# A polar-rimmed, greasy-centred site on an AraC-type regulator

## The site and the starting binder

The target was a transcriptional regulator, an AraC domain protein from Eubacteriales Family XIII. Incertae Sedis; proteins of this family typically bind DNA.

Target sequence: MATLYDKNYELPKGCYGLTKPTYIVVTARIRAYPEFKRKIARIDDKSEINLTEDDILAKNCMQAFVDAIEAGTAWISEEYREPIWKYAIKHYEHGVTWEDIAEEYHYSSSHLRLQYVKFVYGVAFELGEII

The site posed a mixed chemical problem. Target residues Leu18, Tyr23, Trp75, Leu114, Val117 and Tyr121 offered greasy and aromatic surface, while Lys20, Arg113 and Lys118 brought positive charge close by. A binder had to cover the first group without leaving the second unanswered.

The starting binder was a 94-residue minibinder that met the site mainly with helix 1 and helix 4.

Starting binder: SEREEIGQQFKNLMDIIMDIVFEGAEDPEEKKEEAVEDLVDIFADLLGVPDEELKEEVSKRLEELGEKYGFKDYVVELLKDMTLFFLDRAKAAQ

Modelled complex:
Amino acid sequence: MATLYDKNYELPKGCYGLTKPTYIVVTARIRAYPEFKRKIARIDDKSEINLTEDDILAKNCMQAFVDAIEAGTAWISEEYREPIWKYAIKHYEHGVTWEDIAEEYHYSSSHLRLQYVKFVYGVAFELGEII
Amino acid sequence: SEREEIGQQFKNLMDIIMDIVFEGAEDPEEKKEEAVEDLVDIFADLLGVPDEELKEEVSKRLEELGEKYGFKDYVVELLKDMTLFFLDRAKAAQ
């Protein structure tokens, strides 16, 4: 958390706060990260002849989400980054629960869920969803 | 004002955090509402504290709050970090 204190950064305009609906939306975007990565990779594998303008627009949009999600990891205290990231990537597609992660890393489920709030807040900030 | 918006953002984040902290508690809505109100009051009180004293005052007030509600150490540490972060932003907005 020292990096949050010590950073002198400008917040994007137009965001008025992280509400419960916005939290849910950002969480859903995080859950889509593996899908975004796979879709971007498929577009990157296309030859120039098969690459459409729609492919380029879709990739740019998904890349913006990928970039914001990856940047959001900096908001997680270093010791919790690995367990939080594992939950973020594996929860939706593989059914990994907070209890599974808590057992593996020897933290309480509640502890990890609170660290995840910091991650969601950070991603919301990087997406321009909050002030 | 930007300061008021930062204060509302703080309150909204405390709502989310307290939902998690009081999950499974008896009458969690009443306890959550009281805790969020206390956190907002702490935030408002500490806006007037000089920057060089702020970290110590945040620590003191949130350790006292943790004793009031029986919060575990990792909850208190999270609250200290987030409260200080928002206070630094709110004071800079002035």

The structures and the outcomes below are all computed, not measured, and real binding is unknown. Each variant was built on the running best, which was replaced only when a variant was predicted to bind better.

## The helix 1 core and Tyr74

The first variant carried L13Q. Leu13, on helix 1 of the binder, lay against target Tyr121. Of the two, the running best and the L13Q variant, the better predicted binder of the target was the running best, which stayed in place. The variant's modelled placement was too uncertain to read new contacts. A likely reason is that Gln put a polar group where a greasy one had met an aromatic ring.

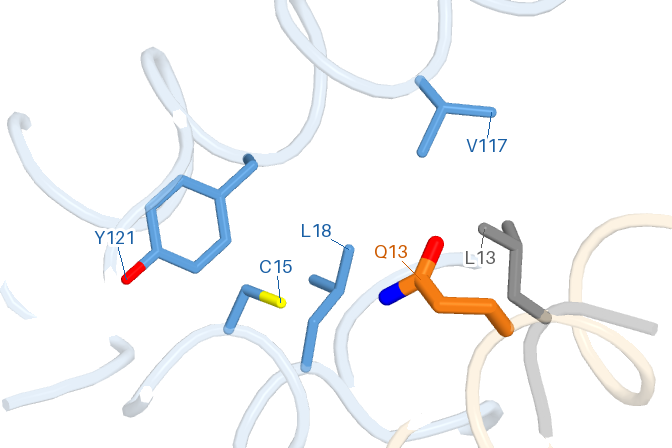
L13Q in close-up, with the old side chain gray, the new one orange and target residues Cys15, Leu18, Val117 and Tyr121 blue. Each close-up shows one of several predicted models, with close polar atoms joined by dashes; the text counts only contacts that most of the models share.

Consider I20Q. Ile20, further along helix 1, covered target Arg113 and Leu114. Relative to the running best, the predicted affinity of this binder was lowered, and Ile20 was kept. No dependable contacts could be assigned to Gln20. The loss of a greasy partner for Leu114 probably contributed.

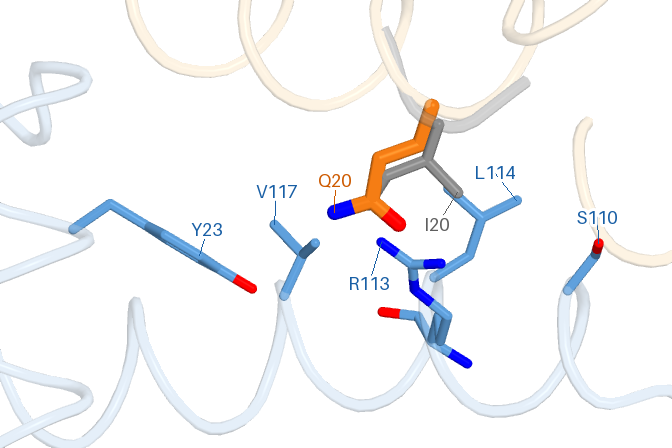
I20Q in close-up, with target residues Tyr23, Ser110, Arg113, Leu114 and Val117.

Y74A changed helix 4. The binder's Tyr74 hydrogen-bonded to target Ser108 and rested on His111 and Leu114. The predicted binding call was weakened relative to the running best, so Tyr74 stayed. The new complex was not modelled with confidence. Ala lacks both the ring and the hydroxyl, which plausibly left this patch underfilled.

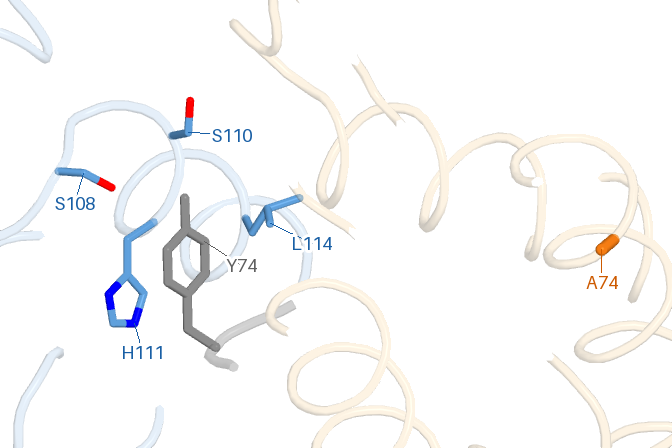
Y74A laid onto the earlier design's pose, with target residues Ser108, Ser110, His111 and Leu114.

## Helix 1 and helix 4 changed in pairs

I16V + D81N touched both helices. Ile16 sat among target Leu18, Tyr23 and Val117; Asp81, on helix 4, had no steady target contact. Of the two, the running best and the I16V + D81N variant, the better predicted binder was the running best, and neither mutation was carried forward. The new contacts were unresolved. Val is smaller than Ile and may have filled the pocket less well, but the pair cannot be separated.

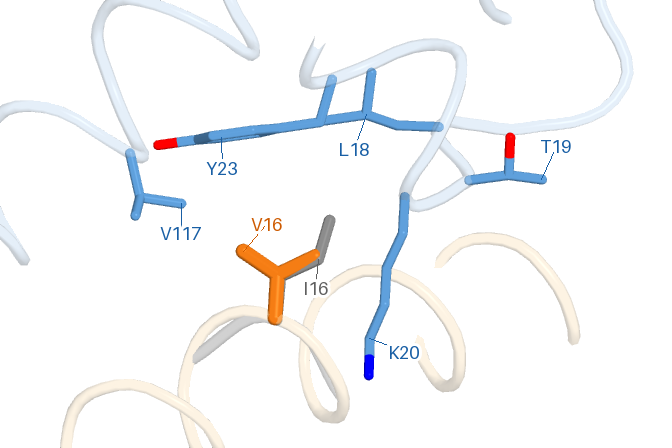
I16V laid onto the earlier design's pose, with target residues Leu18, Thr19, Lys20, Tyr23 and Val117.

Consider L78F + F85I, both on helix 4. Leu78 covered target Leu114 and Lys118, and Phe85 met Leu4 and Trp75. Relative to the running best, the predicted affinity was neither raised nor lowered, and the running best was retained. Phe78 kept its two partners, while the pose shifted and Ile85 met target Glu10 and Tyr16 instead. Binder Asp15 gained a salt bridge with Lys20, but Phe86 lost Tyr121. These gains and losses may have offset each other.

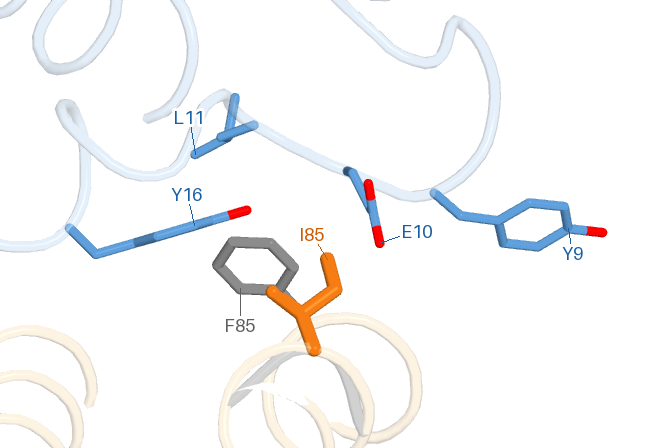
F85I, with the old binder laid onto the new pose and target residues Tyr9, Glu10, Leu11 and Tyr16.

D81N + L84H changed two helix 4 residues, neither in steady contact with the target. The predicted binding call was weakened relative to the running best; both original residues stayed. The placement of the variant was unreliable, and the contacts do not explain the drop.

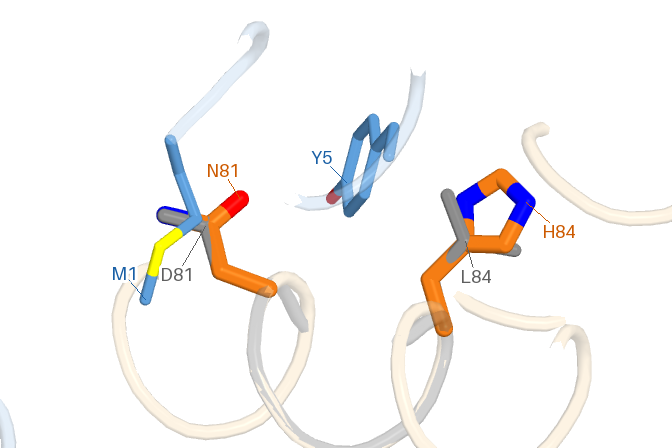
D81N + L84H laid onto the earlier design's pose, with target residues Met1 and Tyr5.

## Tyr74, Leu13 and the charged edge

Y74E returned to the tyrosine that met target Ser108, His111 and Leu114. Of the two, the running best and the Y74E variant, the better predicted binder was the running best, so Tyr74 remained. Contacts for Glu74 could not be trusted. A charged side chain is probably a poor substitute for a ring beside Leu114.

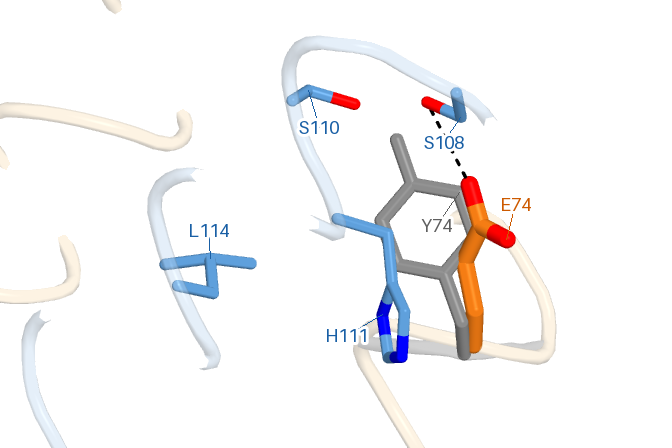
Y74E in close-up, with target residues Ser108, Ser110, His111 and Leu114.

Consider L13V + D19I on helix 1. Leu13 touched target Tyr121, and Asp19 formed a salt bridge with Lys20. Relative to the running best, the predicted affinity was lowered, and neither mutation was kept. The model gave no firm view of the new side chains. Ile19 could not pair with the lysine's charge, which may have mattered, though Val13 may share the blame.

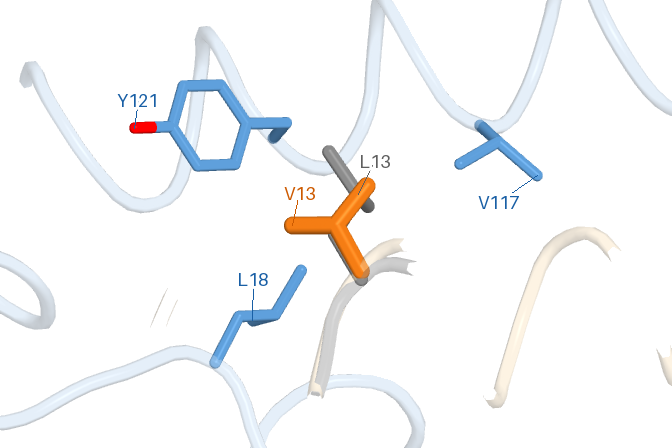
L13V laid onto the earlier design's pose, with target residues Leu18, Val117 and Tyr121.

L13H replaced the same leucine beside target Tyr121 with an aromatic but polar side chain. The predicted binding call was weakened relative to the running best, and Leu13 stayed. His13 had no contacts that could be read reliably. Its polarity is the likeliest drawback.

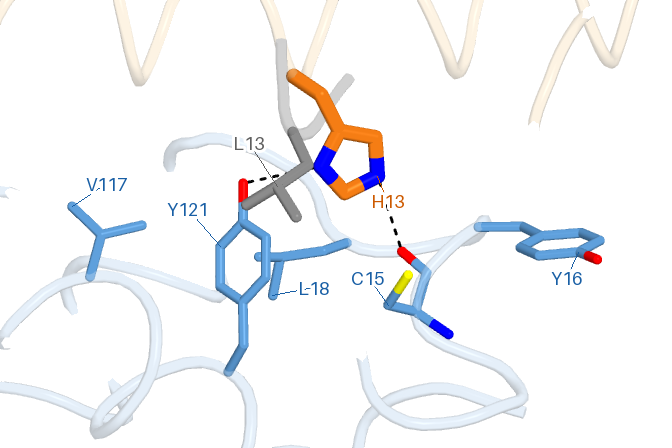
L13H in close-up, with target residues Cys15, Tyr16, Leu18, Val117 and Tyr121.

Y74F + F86L changed two aromatic residues of helix 4. Tyr74 had its hydrogen bond to target Ser108 and its packing on His111 and Leu114; Phe86 lay on Tyr121. Of the two, the running best and the Y74F + F86L variant, the better predicted binder was the running best, which went forward unchanged. The new interface was poorly determined. Loss of the Tyr74 hydroxyl or of the Phe86 ring could be responsible; this pair does not say which.

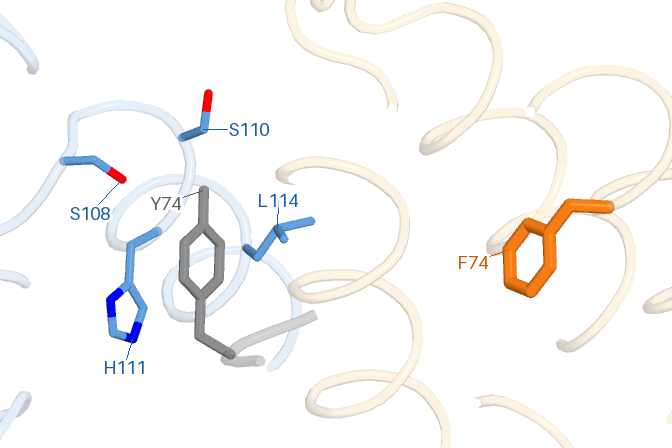
Y74F laid onto the earlier design's pose, with target residues Ser108, Ser110, His111 and Leu114.

Consider E23Q, in the loop after helix 1. Glu23 formed a salt bridge with target Arg113. Relative to the running best, the predicted affinity was lowered, and Glu23 was retained. The modelled position of Gln23 was not secure. Gln is similar in size but neutral, so the missing charge is the probable cause.

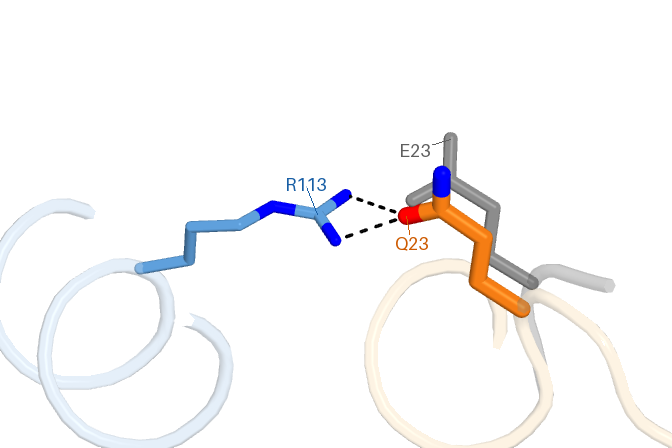
E23Q in close-up, with target residue Arg113.

## From Thr19 to Lys118

N12D + L78F paired a helix 1 change with one on helix 4. Asn12 made only marginal contact with target Leu18 and Thr19, and Leu78 covered Leu114 and Lys118. The predicted binding call was improved relative to the running best, and both mutations were carried forward. Asp12 now rested on Thr19, while Phe78 reached Gln115 as well as Leu114 and Lys118. The broader aromatic contact may have helped, but the two mutations' shares are unknown.

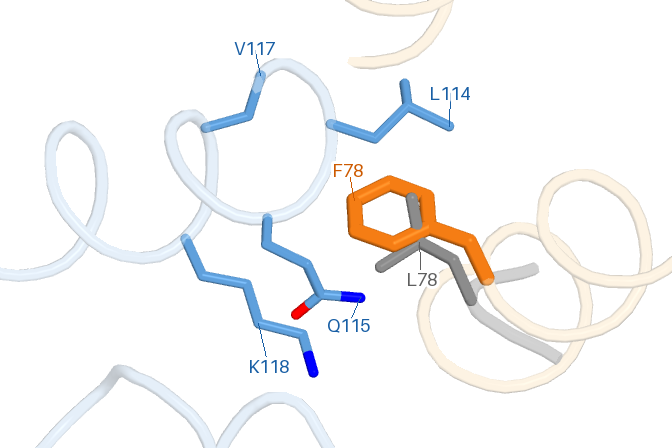
L78F in close-up, with target residues Leu114, Gln115, Val117 and Lys118.

Y74F was now made alone. In the new running best, Tyr74 hydrogen-bonded to target Ser108 and lay against Ser110, His111 and Leu114. Of the two, the running best and the Y74F variant, the better predicted binder was the running best, so Tyr74 stayed. The variant took a different pose in which Phe74 had no steady target contact. Since Phe keeps the ring, the missing hydroxyl is the likely cause.

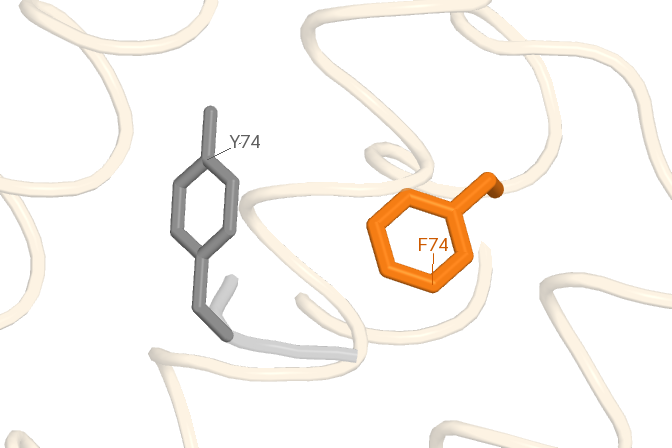
Y74F, with the old binder laid onto the new pose and no target residue close enough to be drawn.

Consider E2L, near the start of helix 1, where Glu2 had no steady target contact. Relative to the running best, the predicted affinity was lowered, and Glu2 was kept. Leu2 made no steady contact either, so the contacts leave the result unexplained.

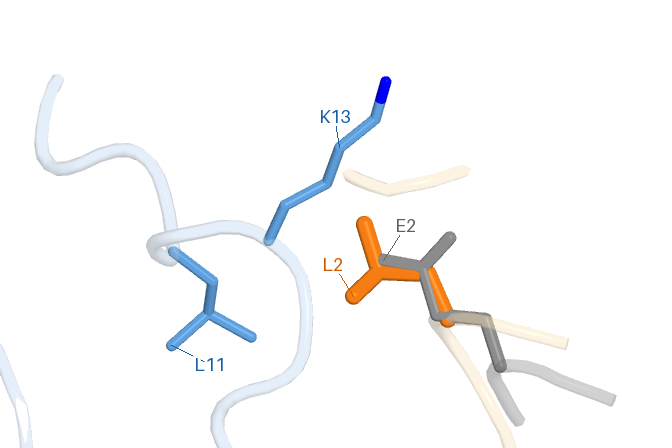
E2L in close-up, with target residues Leu11 and Lys13.

D15Y + Y74L combined helix 1 and helix 4. Asp15 only grazed target Lys20, whereas Tyr74 held Ser108, Ser110, His111 and Leu114. The predicted binding call was greatly weakened relative to the running best, and both residues stayed as they were. No new contacts could be assigned with confidence. Leu74 lacks the ring and hydroxyl, a plausible part of the loss, but D15Y may also have contributed.

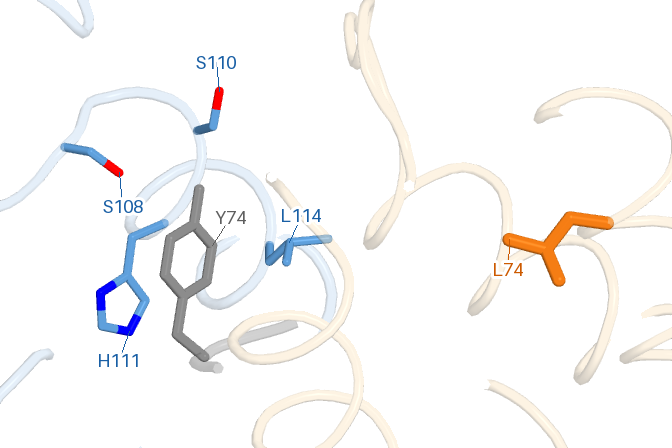
Y74L laid onto the earlier design's pose, with target residues Ser108, Ser110, His111 and Leu114.

## Around Tyr16 and Ile131

E5V changed a helix 1 residue that had no steady target contact in the running best. Of the two, the running best and the E5V variant, the better predicted binder was the variant, and Val5 was carried forward. It lay against target Tyr16, while binder Gln9 gained a hydrogen bond to that residue's backbone and Arg89 gained one to the backbone of Ile131. An uncharged, greasy side chain probably suited the tyrosine better.

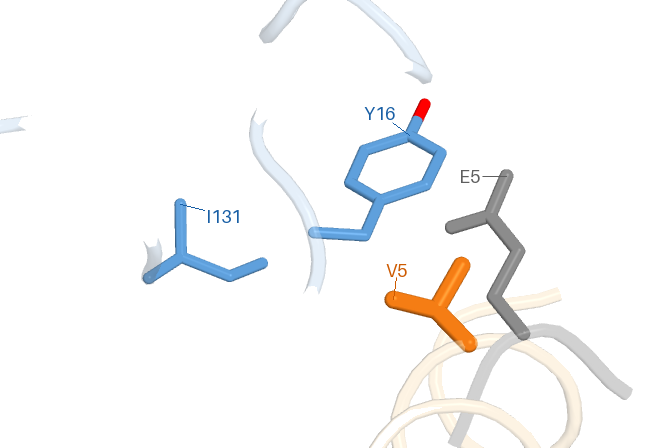
E5V in close-up, with target residues Tyr16 and Ile131.

Consider R89K + A90V, near the end of helix 4. Arg89 hydrogen-bonded to target Tyr121 and to the backbone of Ile131; Ala90 had no steady contact. Relative to the running best, the predicted affinity was raised, and both mutations were carried forward. Lys89 kept both hydrogen bonds and Val90 still touched nothing steadily, so the contacts do not account for the gain.

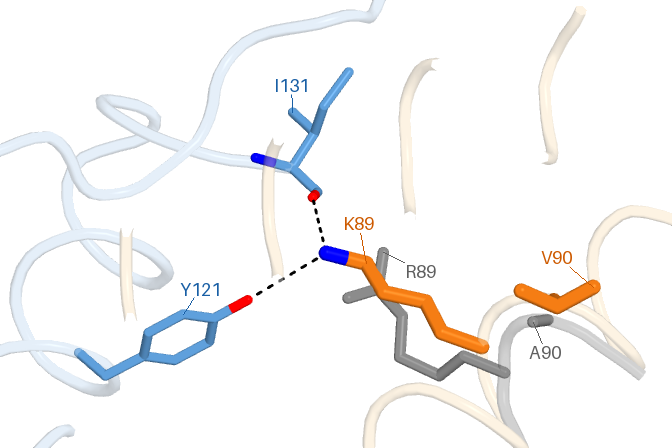
R89K + A90V in close-up, with target residues Tyr121 and Ile131.

E2L + Q9N altered helix 1 again. Glu2 had no steady target contact; Gln9 hydrogen-bonded to the backbone of target Tyr16 and lay on Tyr16 and Gly17. The predicted binding call was weakened relative to the running best, and neither mutation was kept. The pose shifted: Leu2 met target Tyr5, and Asn9 met Leu11 instead of its former partners. Asn's shorter side chain may have cost the hydrogen bond, though E2L came with it.

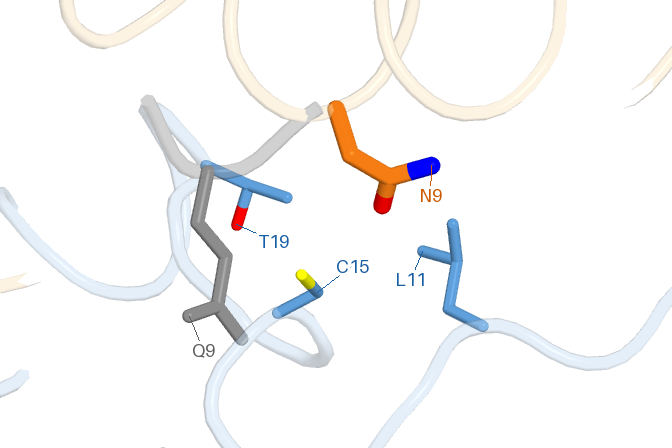
Q9N, with the old binder laid onto the new pose and target residues Leu11, Cys15 and Thr19.

## The complete complex

The overall best was the R89K + A90V variant, which also carried N12D, L78F and E5V. It was predicted to be a far better binder than the starting design.

Final binder: SEREVIGQQFKDLMDIIMDIVFEGAEDPEEKKEEAVEDLVDIFADLLGVPDEELKEEVSKRLEELGEKYGFKDYVVEFLKDMTLFFLDKVKAAQ

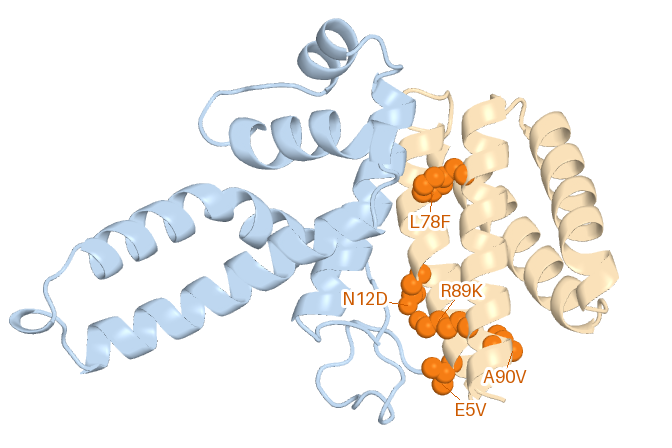
The whole final complex, with the target pale blue, the binder pale orange and the side chains that differ from the start as orange spheres.

## What this target wants from a binder

The predictions favor a greasy helix 1 face. Position 13 favored Leu over Gln and His, and probably over Val, which was tested only alongside D19I. Ile20 should stay greasy against Leu114. Ile16 filled a pocket near Leu18 and Tyr23, but its one replacement came with D81N.

Position 74 favored Tyr over every replacement tried. Y74F alone suggests the ring is not enough, although the final model showed Tyr74 only packing, without the hydrogen bond to Ser108. Phe78 is a promising cover for Leu114 and Lys118, with its own contribution still unisolated.

At the rim, the predictions favor a negative charge at position 23 to meet Arg113, and more tentatively at position 19 to meet Lys20. Val5 was favored over Glu, while Lys89 preserved the hydrogen bonds at Tyr121 and Ile131. Avoid polar side chains in the greasy core and neutral ones opposite Arg113. Be wary, too, of changes outside the contact surface: E2L was predicted to weaken binding without a visible reason.